The target was a bacterial Roadblock/LAMTOR2 domain-containing protein.

Target sequence: MAKLDQLIREIQTELGADFLYMEVVGSDGLSIAGANLTSLDVAAVAARLTMVVKLAGKVADKLNLGEVEENLITVDKGYSLMHELGDGSYFVVLGLARDAALGVARMLMKDYSEQLWDAIPR

Starting minibinder: SRVRFEIEFVKDDDDSKITLRLSNDDDDDIKVIEANVRPDNPYDIVDAIIKVLKKIIFDDDDFIQ

Backbone model:
Amino acid sequence: MAKLDQLIREIQTELGADFLYMEVVGSDGLSIAGANLTSLDVAAVAARLTMVVKLAGKVADKLNLGEVEENLITVDKGYSLMHELGDGSYFVVLGLARDAALGVARMLMKDYSEQLWDAIPR
Amino acid sequence: SRVRFEIEFVKDDDDSKITLRLSNDDDDDIKVIEANVRPDNPYDIVDAIIKVLKKIIFDDDDFIQ
């Protein structure tokens, strides 16, 4: 777990003030690592977001659109960016301020996804 | 052909709106689906999104038509 925590801290540093929270979440809805700078119960939110990820995949399948790599929820107060890791058995939930540069966050998810996947105890 | 699934929640005075947009690197608007949600519903934003997604998946007859 120390490697996974270090990778999360690196991503937090790169995003600076734009970073609100990050969780690495299994397909069972359990967070295995994370950082949270908010008062939100992010682990509980991430458990519900597991259902969003699963259902989004089913919608894309029903519409014959292919595999979903990313889910993005946009609200007034910010973004919640979800990115699949490895074979899709884990995903990242990344909470971002409303004024965040999504391009930077997307780049970080692509750049870190393999390292995050390799760092998960399995 | 990796898909991005974007979900926008907009709160209004009477209703809230969820917009679903699917895209990939080649096409920004492969599919766009809009749904209204009830304003007096006690669900949080994530629960409202789940409800819309389930309706799309399980209400085949309405969607196919």
């Amino acid at each position: 777990m120390a490697k996974l925590d270090q990778l999360i801290r690196e991503i937090q540093t790169e995003l600076g003030a734009d970073f609100l929270y990050m969780e690495v979440v299994g397909s069972d809805g359990l967070s295995i690592a994370g950082a949270n700078l908010t008062s939100l119960d992010v682990a509980a939110v991430a458990a519900r977001l597991t259902m969003v990820v699963k259902l989004a995949g089913k919608v894309a399948d029903k519409l014959n659109l292919g595999e979903v790599e990313e889910n993005l929820i946009t609200v007034d107060k910010g973004y919640s960016l979800m990115h699949e890791l490895g074979d899709g058995s884990y995903f990242v939930v990344l909470g971002l301020a409303r004024d965040a540069a999504l391009g930077v966050a997307r780049m970080l998810m692509k750049d870190y996804s393999e390292q995050l996947w390799d760092a998960i105890p399995r | 052909s990796r898909v991005r699934f974007e979900i926008e929640f907009v709160k209004d005075d009477d209703d809230s709106k969820i917009t679903l947009r699917l895209s990939n690197d080649d096409d920004d608007d492969i599919k766009v689906i809009e749904a209204n949600v009830r304003p007096d519903n006690p669900y949080d934003i994530v629960d409202a999104i789940i409800k819309v997604l389930k309706k799309i998946i399980f209400d085949d007859d309405d969607f196919i038509q």

All structures and outcomes here were computed rather than measured, and may be mistaken.

## Mutant 1

The binder's first changes were valine 3 to alanine, aspartate 47 to serine and isoleucine 57 to leucine. Val3 had lain along the target's Leu65–Val68 loop, while on the binder's helix Asp47 had paired with target Arg48 and Ile57 had touched Leu55, Lys58 and Val59. The predicted effect on affinity was detrimental.

Ala3 kept its backbone hydrogen bonds but covered less of the loop, the salt bridge became a hydrogen bond, and Leu57 missed Leu55. Any of these losses could have mattered.

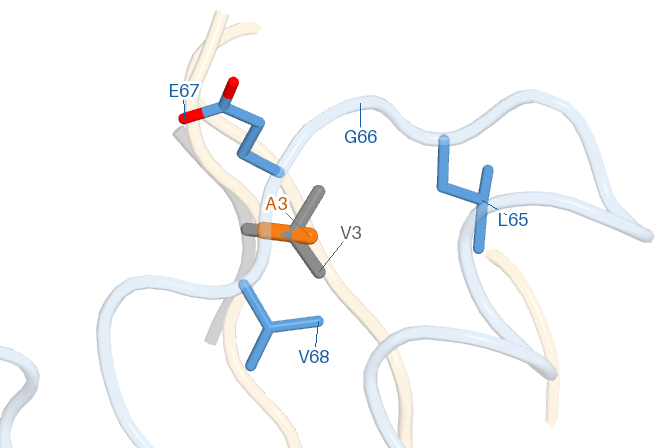
Valine 3 to alanine beside target Leu65–Val68, with the old side chain gray, the new orange and the target blue. The close-ups each come from a single predicted structure, whose polar contacts are dashed; the text follows the consensus of the predictions, so the two can differ.

## Mutant 2

The starting design next received phenylalanine 5 to histidine, leucine 22 to arginine and aspartate 59 to glutamate. Phe5 had nestled among target Ala56, Val59, Val68 and Asn71, Leu22 had met Leu65, and Asp59 had grazed Lys62. This mutant was flagged as probably far looser than the incumbent.

His5 left that pocket for Leu65, which Arg22 also touched. Vacating a greasy pocket and placing a charge nearby were both plausible costs.

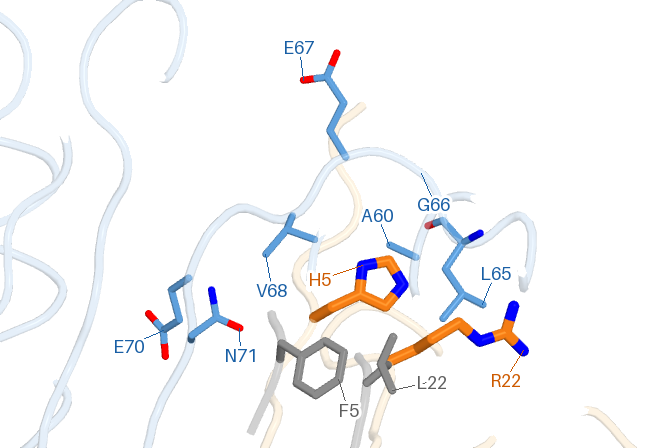
Phenylalanine 5 to histidine and leucine 22 to arginine, near target Ala60, Leu65, Val68 and Asn71.

## Mutant 3

This combined arginine 2 to lysine, phenylalanine 9 to tyrosine and valine 46 to leucine. Arg2 had paired with target Glu69, Phe9's backbone had bonded to Thr74, and Val46 had touched Arg48 and Leu49. With these changes predicted affinity climbed, giving a new incumbent.

Leu46 additionally reached target Val45, Lys2 paired with Glu67, and Tyr9 kept the backbone bond. Binder Pro42 and Tyr43 also engaged target Leu40 and Asp41. A better-seated helix seemed likely, though no change was isolated.

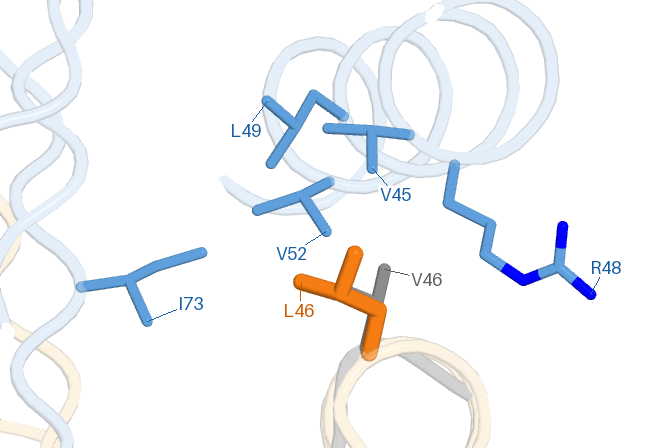
Valine 46 to leucine among target Val45, Arg48 and Leu49.

## Mutant 4

Leucine 22 to valine shortened a second-strand residue resting on target Leu65. It was a probable improvement in binding and was carried forward.

Val22 still met Leu65, while binder Phe5 gained target Ala60 and binder Arg4 formed a salt bridge with Glu69. Valine favors strands, and its smaller size may have let its neighbors settle.

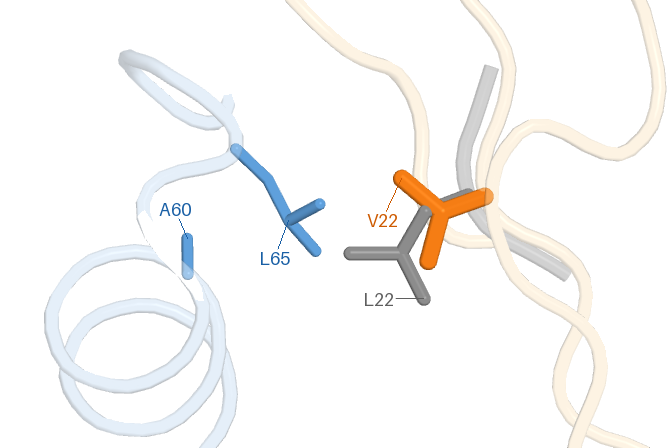
Leucine 22 to valine near target Ala60 and Leu65.

## Mutant 5

Next came isoleucine 7 to valine, arginine 38 to proline and lysine 54 to glutamine. Ile7 had touched target Ile73 and Lys54 had touched Leu55; Arg38, in a loop, had no lasting partner. The computed effect on affinity was unfavorable.

Val7 lost Ile73, whereas Gln54 kept Leu55. The cost could also have arisen within the binder, where proline would restrict the loop.

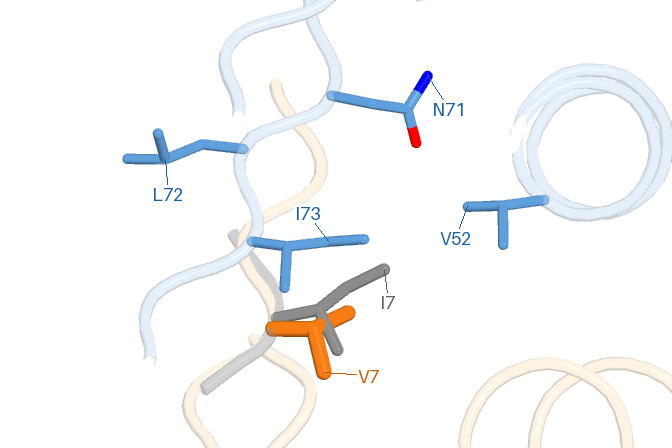
Isoleucine 7 to valine near target Val52, Leu72 and Ile73.

## Mutant 6

The changes were serine 23 to lysine, isoleucine 56 to leucine and isoleucine 57 to valine. Ser23 had lain outside the interface. Both isoleucines had touched target Val59 and bonded to Lys62 through their backbones, with Ile57 also reaching Leu55 and Lys58. Flagged as probably tighter, this became the incumbent.

Both new helix residues kept Val59, but only Val57 kept the Lys62 bond, and Lys23 found no partner. The contacts did not explain the gain.

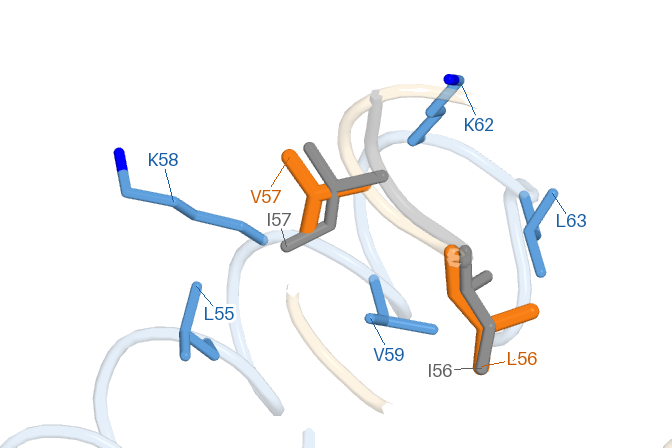
Isoleucine 56 to leucine and isoleucine 57 to valine, facing target Lys58, Val59 and Lys62.

## Mutant 7

Serine 1 to methionine altered a residue whose backbone had bonded to target Glu67. Predicted affinity was essentially preserved, and the incumbent stayed.

Met1 kept the bond and reached target Leu65, but binder Val22 lost that same partner, perhaps an even trade.

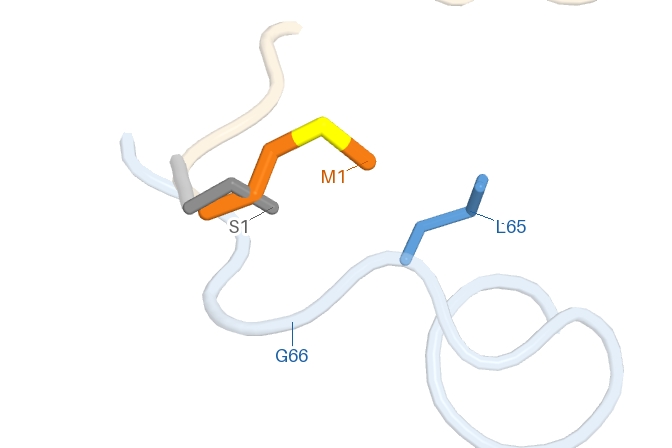
Serine 1 to methionine beside target Leu65 and Gly66.

## Mutant 8

This joined serine 1 to aspartate, isoleucine 33 to valine and leucine 53 to isoleucine. Ser1 had bonded to target Glu67, Ile33 had been clear of the target, and Leu53 had leaned on Val52 and Leu55. For binding, the set was a probable wash and was not kept.

Asp1 and Ile53 retained those partners, consistent with the unchanged result.

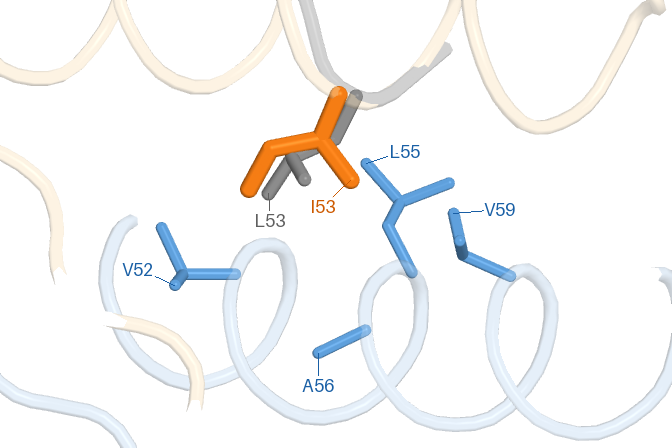
Leucine 53 to isoleucine against target Val52 and Leu55.

## Mutant 9

Aspartate 47 to glutamate lengthened a side chain that had both lain against target Arg48 and formed a salt bridge with it. The expected effect on affinity was detrimental.

Glu47 kept the bridge, but neither it nor binder Tyr43 now nestled against Arg48. Charge alone was apparently insufficient; the shorter acid probably allowed a closer fit.

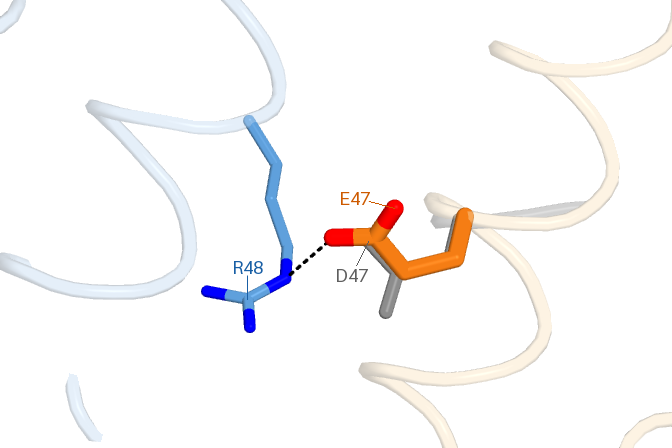
Aspartate 47 to glutamate beside target Arg48.

## Mutant 10

Isoleucine 7 to valine returned, with aspartate 61 to isoleucine and isoleucine 64 to aspartate. Only Ile7 had engaged the target, along Leu72–Thr74. The mutant was flagged as probably indistinguishable from the incumbent, which stayed.

Val7 again lost Ile73 while holding its backbone bonds. That loss seemed tolerable, unless the tail changes offset it.

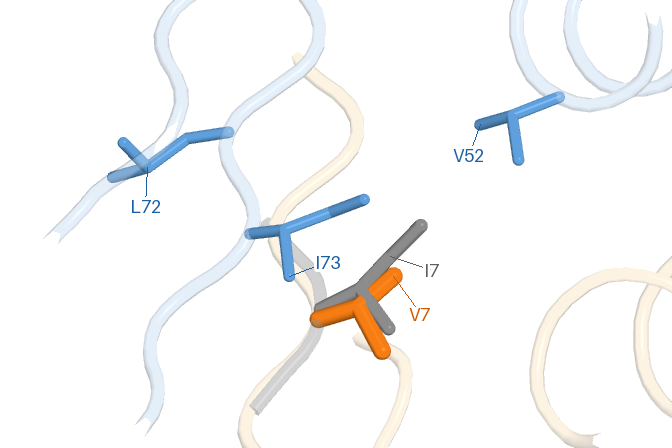
Isoleucine 7 to valine beside target Leu72 and Ile73.

## Mutant 11

Here the changes were valine 22 to isoleucine, tyrosine 43 to phenylalanine and aspartate 47 to glutamate. Val22 had met target Leu65, and Asp47 had met Arg48. Tyr43 had bonded to the backbone of target Asp41 and covered Ala44, Val45 and Arg48. With these substitutions, modelled affinity slipped.

Ile22 kept Leu65, but Phe43, lacking the hydroxyl, lost the bond and only brushed the surface. Since Glu47 had been unfavorable alone, the ring's share was uncertain.

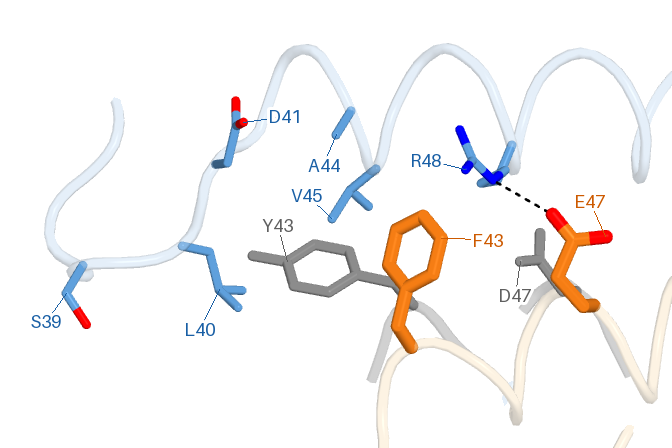
Tyrosine 43 to phenylalanine and aspartate 47 to glutamate, near target Asp41, Ala44 and Arg48.

## Mutant 12

This carried glutamate 8 to tyrosine, leucine 46 to methionine and leucine 53 to tyrosine. Glu8 had touched target Thr74 and paired with Arg98; the leucines had lined the target helix from Val45 to Leu55. A large impairment of binding was predicted.

Met46 kept its partners, Tyr8 lost the salt bridge, and Tyr53 shifted from Val52 toward Ala56 and Val59. The missing charge and the bulky ring between the helices were both suspects.

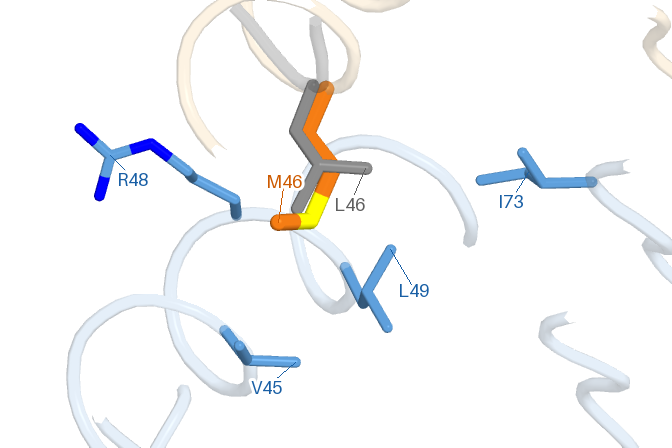
Leucine 46 to methionine among target Val45, Arg48, Leu49 and Ile73.

## Mutant 13

Glutamate 8 to aspartate came with aspartate 25 to asparagine and valine 57 to aspartate. Glu8 had paired with target Arg98, Asp25 had sat near the like-charged Glu69, and Val57 had contacted Lys58, Val59 and Lys62. The combination was flagged as probably much looser.

Asp8 bonded to Thr74 but lost Arg98, and Asp57 kept only Lys58. A shortened acid and a charge on a hydrophobic patch probably outweighed any relief of repulsion at position 25.

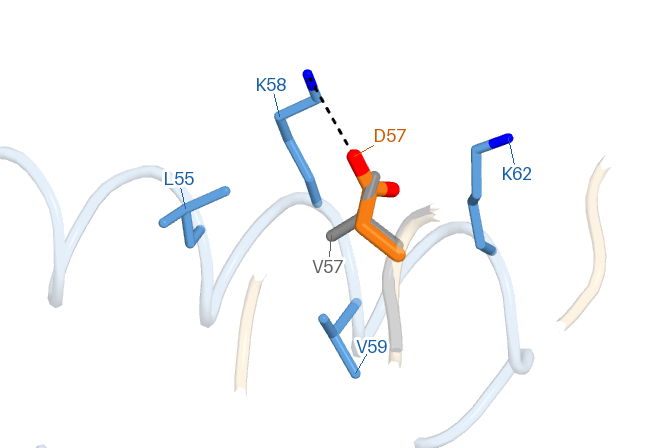
Valine 57 to aspartate facing target Lys58, Val59 and Lys62.

## Mutant 14

Leucine 53 to isoleucine was now tried alone, at the contact with target Val52 and Leu55. Computed affinity held about level, leaving the incumbent in place.

Ile53 touched both residues, suggesting that either aliphatic isomer fitted.

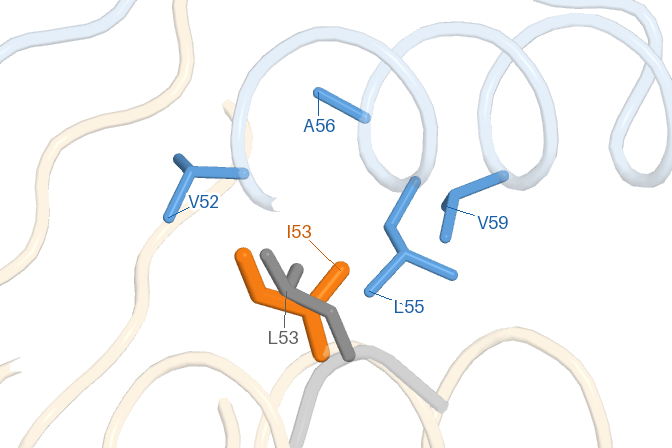
Leucine 53 to isoleucine near target Val52, Leu55, Ala56 and Val59.

## Mutant 15

The changes were tyrosine 9 to arginine, valine 22 to alanine and leucine 53 to proline. Tyr9 had bonded to target Thr74, Val22 had touched Leu65, and Leu53 had met Val52 and Leu55. The probable result was severely impaired binding.

Arg9 kept the backbone bond and added Val75, but Ala22 scarcely reached Leu65 and Pro53 lost hold of the target. Proline within a helix was the likeliest culprit, though it was not tested alone.

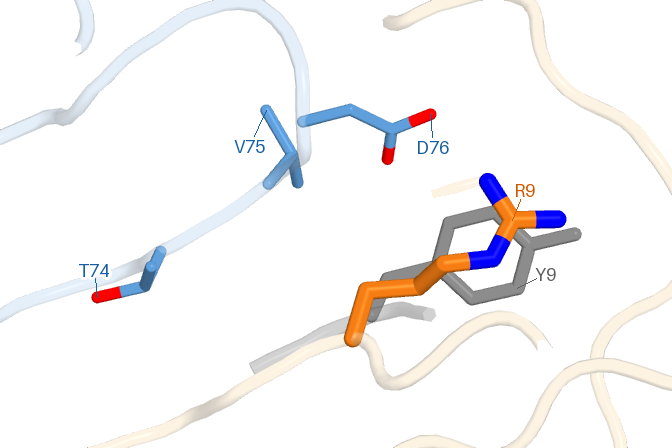
Tyrosine 9 to arginine beside target Thr74, Val75 and Asp76.

## Mutant 16

This combined serine 1 to methionine, isoleucine 7 to valine and tyrosine 43 to methionine. Ser1 had bonded to target Glu67, Ile7 had touched Ile73, and Tyr43 had bonded to Asp41. The predicted effect on affinity was detrimental.

Met1 gained Leu65 and Val7 lost Ile73. Met43 still covered the target helix but lost Asp41. Because the other two changes had appeared in neutral mutants, suspicion fell on the loss of tyrosine.

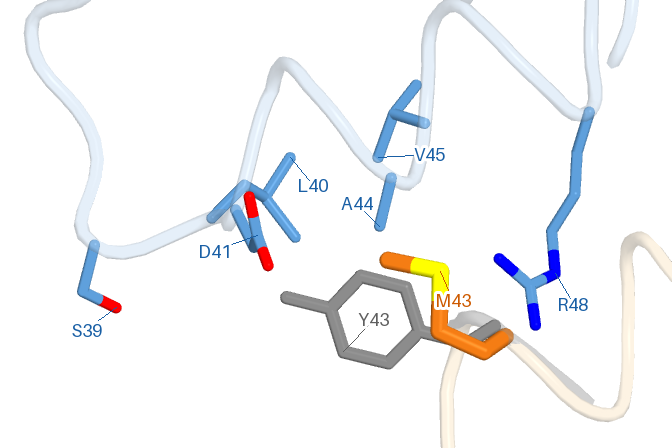
Tyrosine 43 to methionine near target Asp41, Ala44, Val45 and Arg48.

## What the predictions favored

The best design was mutant 6, which included the changes from mutants 3 and 4. It was predicted to bind far better than the start, with a confidently modelled interface.

Final sequence: SKVRFEIEYVKDDDDSKITLRVKNDDDDDIKVIEANVRPDNPYDILDAIIKVLKKLVFDDDDFIQ

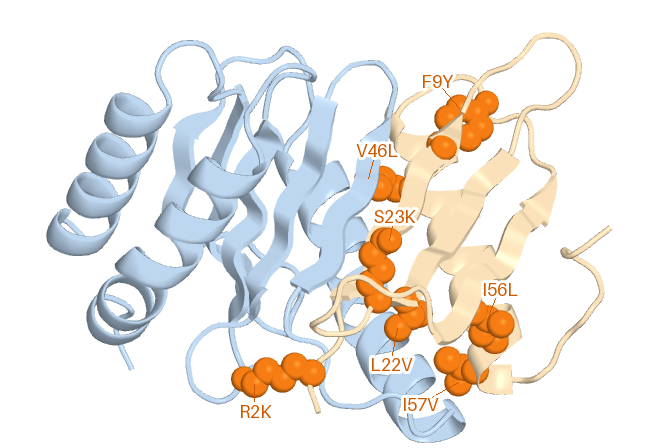
The final complex, with the target pale blue, the binder pale orange and side chains differing from the start as orange spheres.

The predictions favored a binder that paired its first strand with the target's Glu70–Thr74 strand and laid a helix along the target's Ala44–Lys62 face. On the binder's strands, that meant Phe5 in the hydrophobic pocket, a glutamate at 8 long enough to reach target Arg98, and a compact valine at 22 against target Leu65.

On the binder's helix, they favored Tyr43 with its hydrogen bond, leucine at 46, the short aspartate at 47, leucine or isoleucine at 53, and aliphatic residues at 56 and 57. Position 1 and the tail appeared tolerant.

They argued against glutamate at 47 and, less certainly because the changes came in groups, against polar or charged residues at 5, 22 and 57, tyrosine or proline at 53, and giving up Glu8 or Tyr43.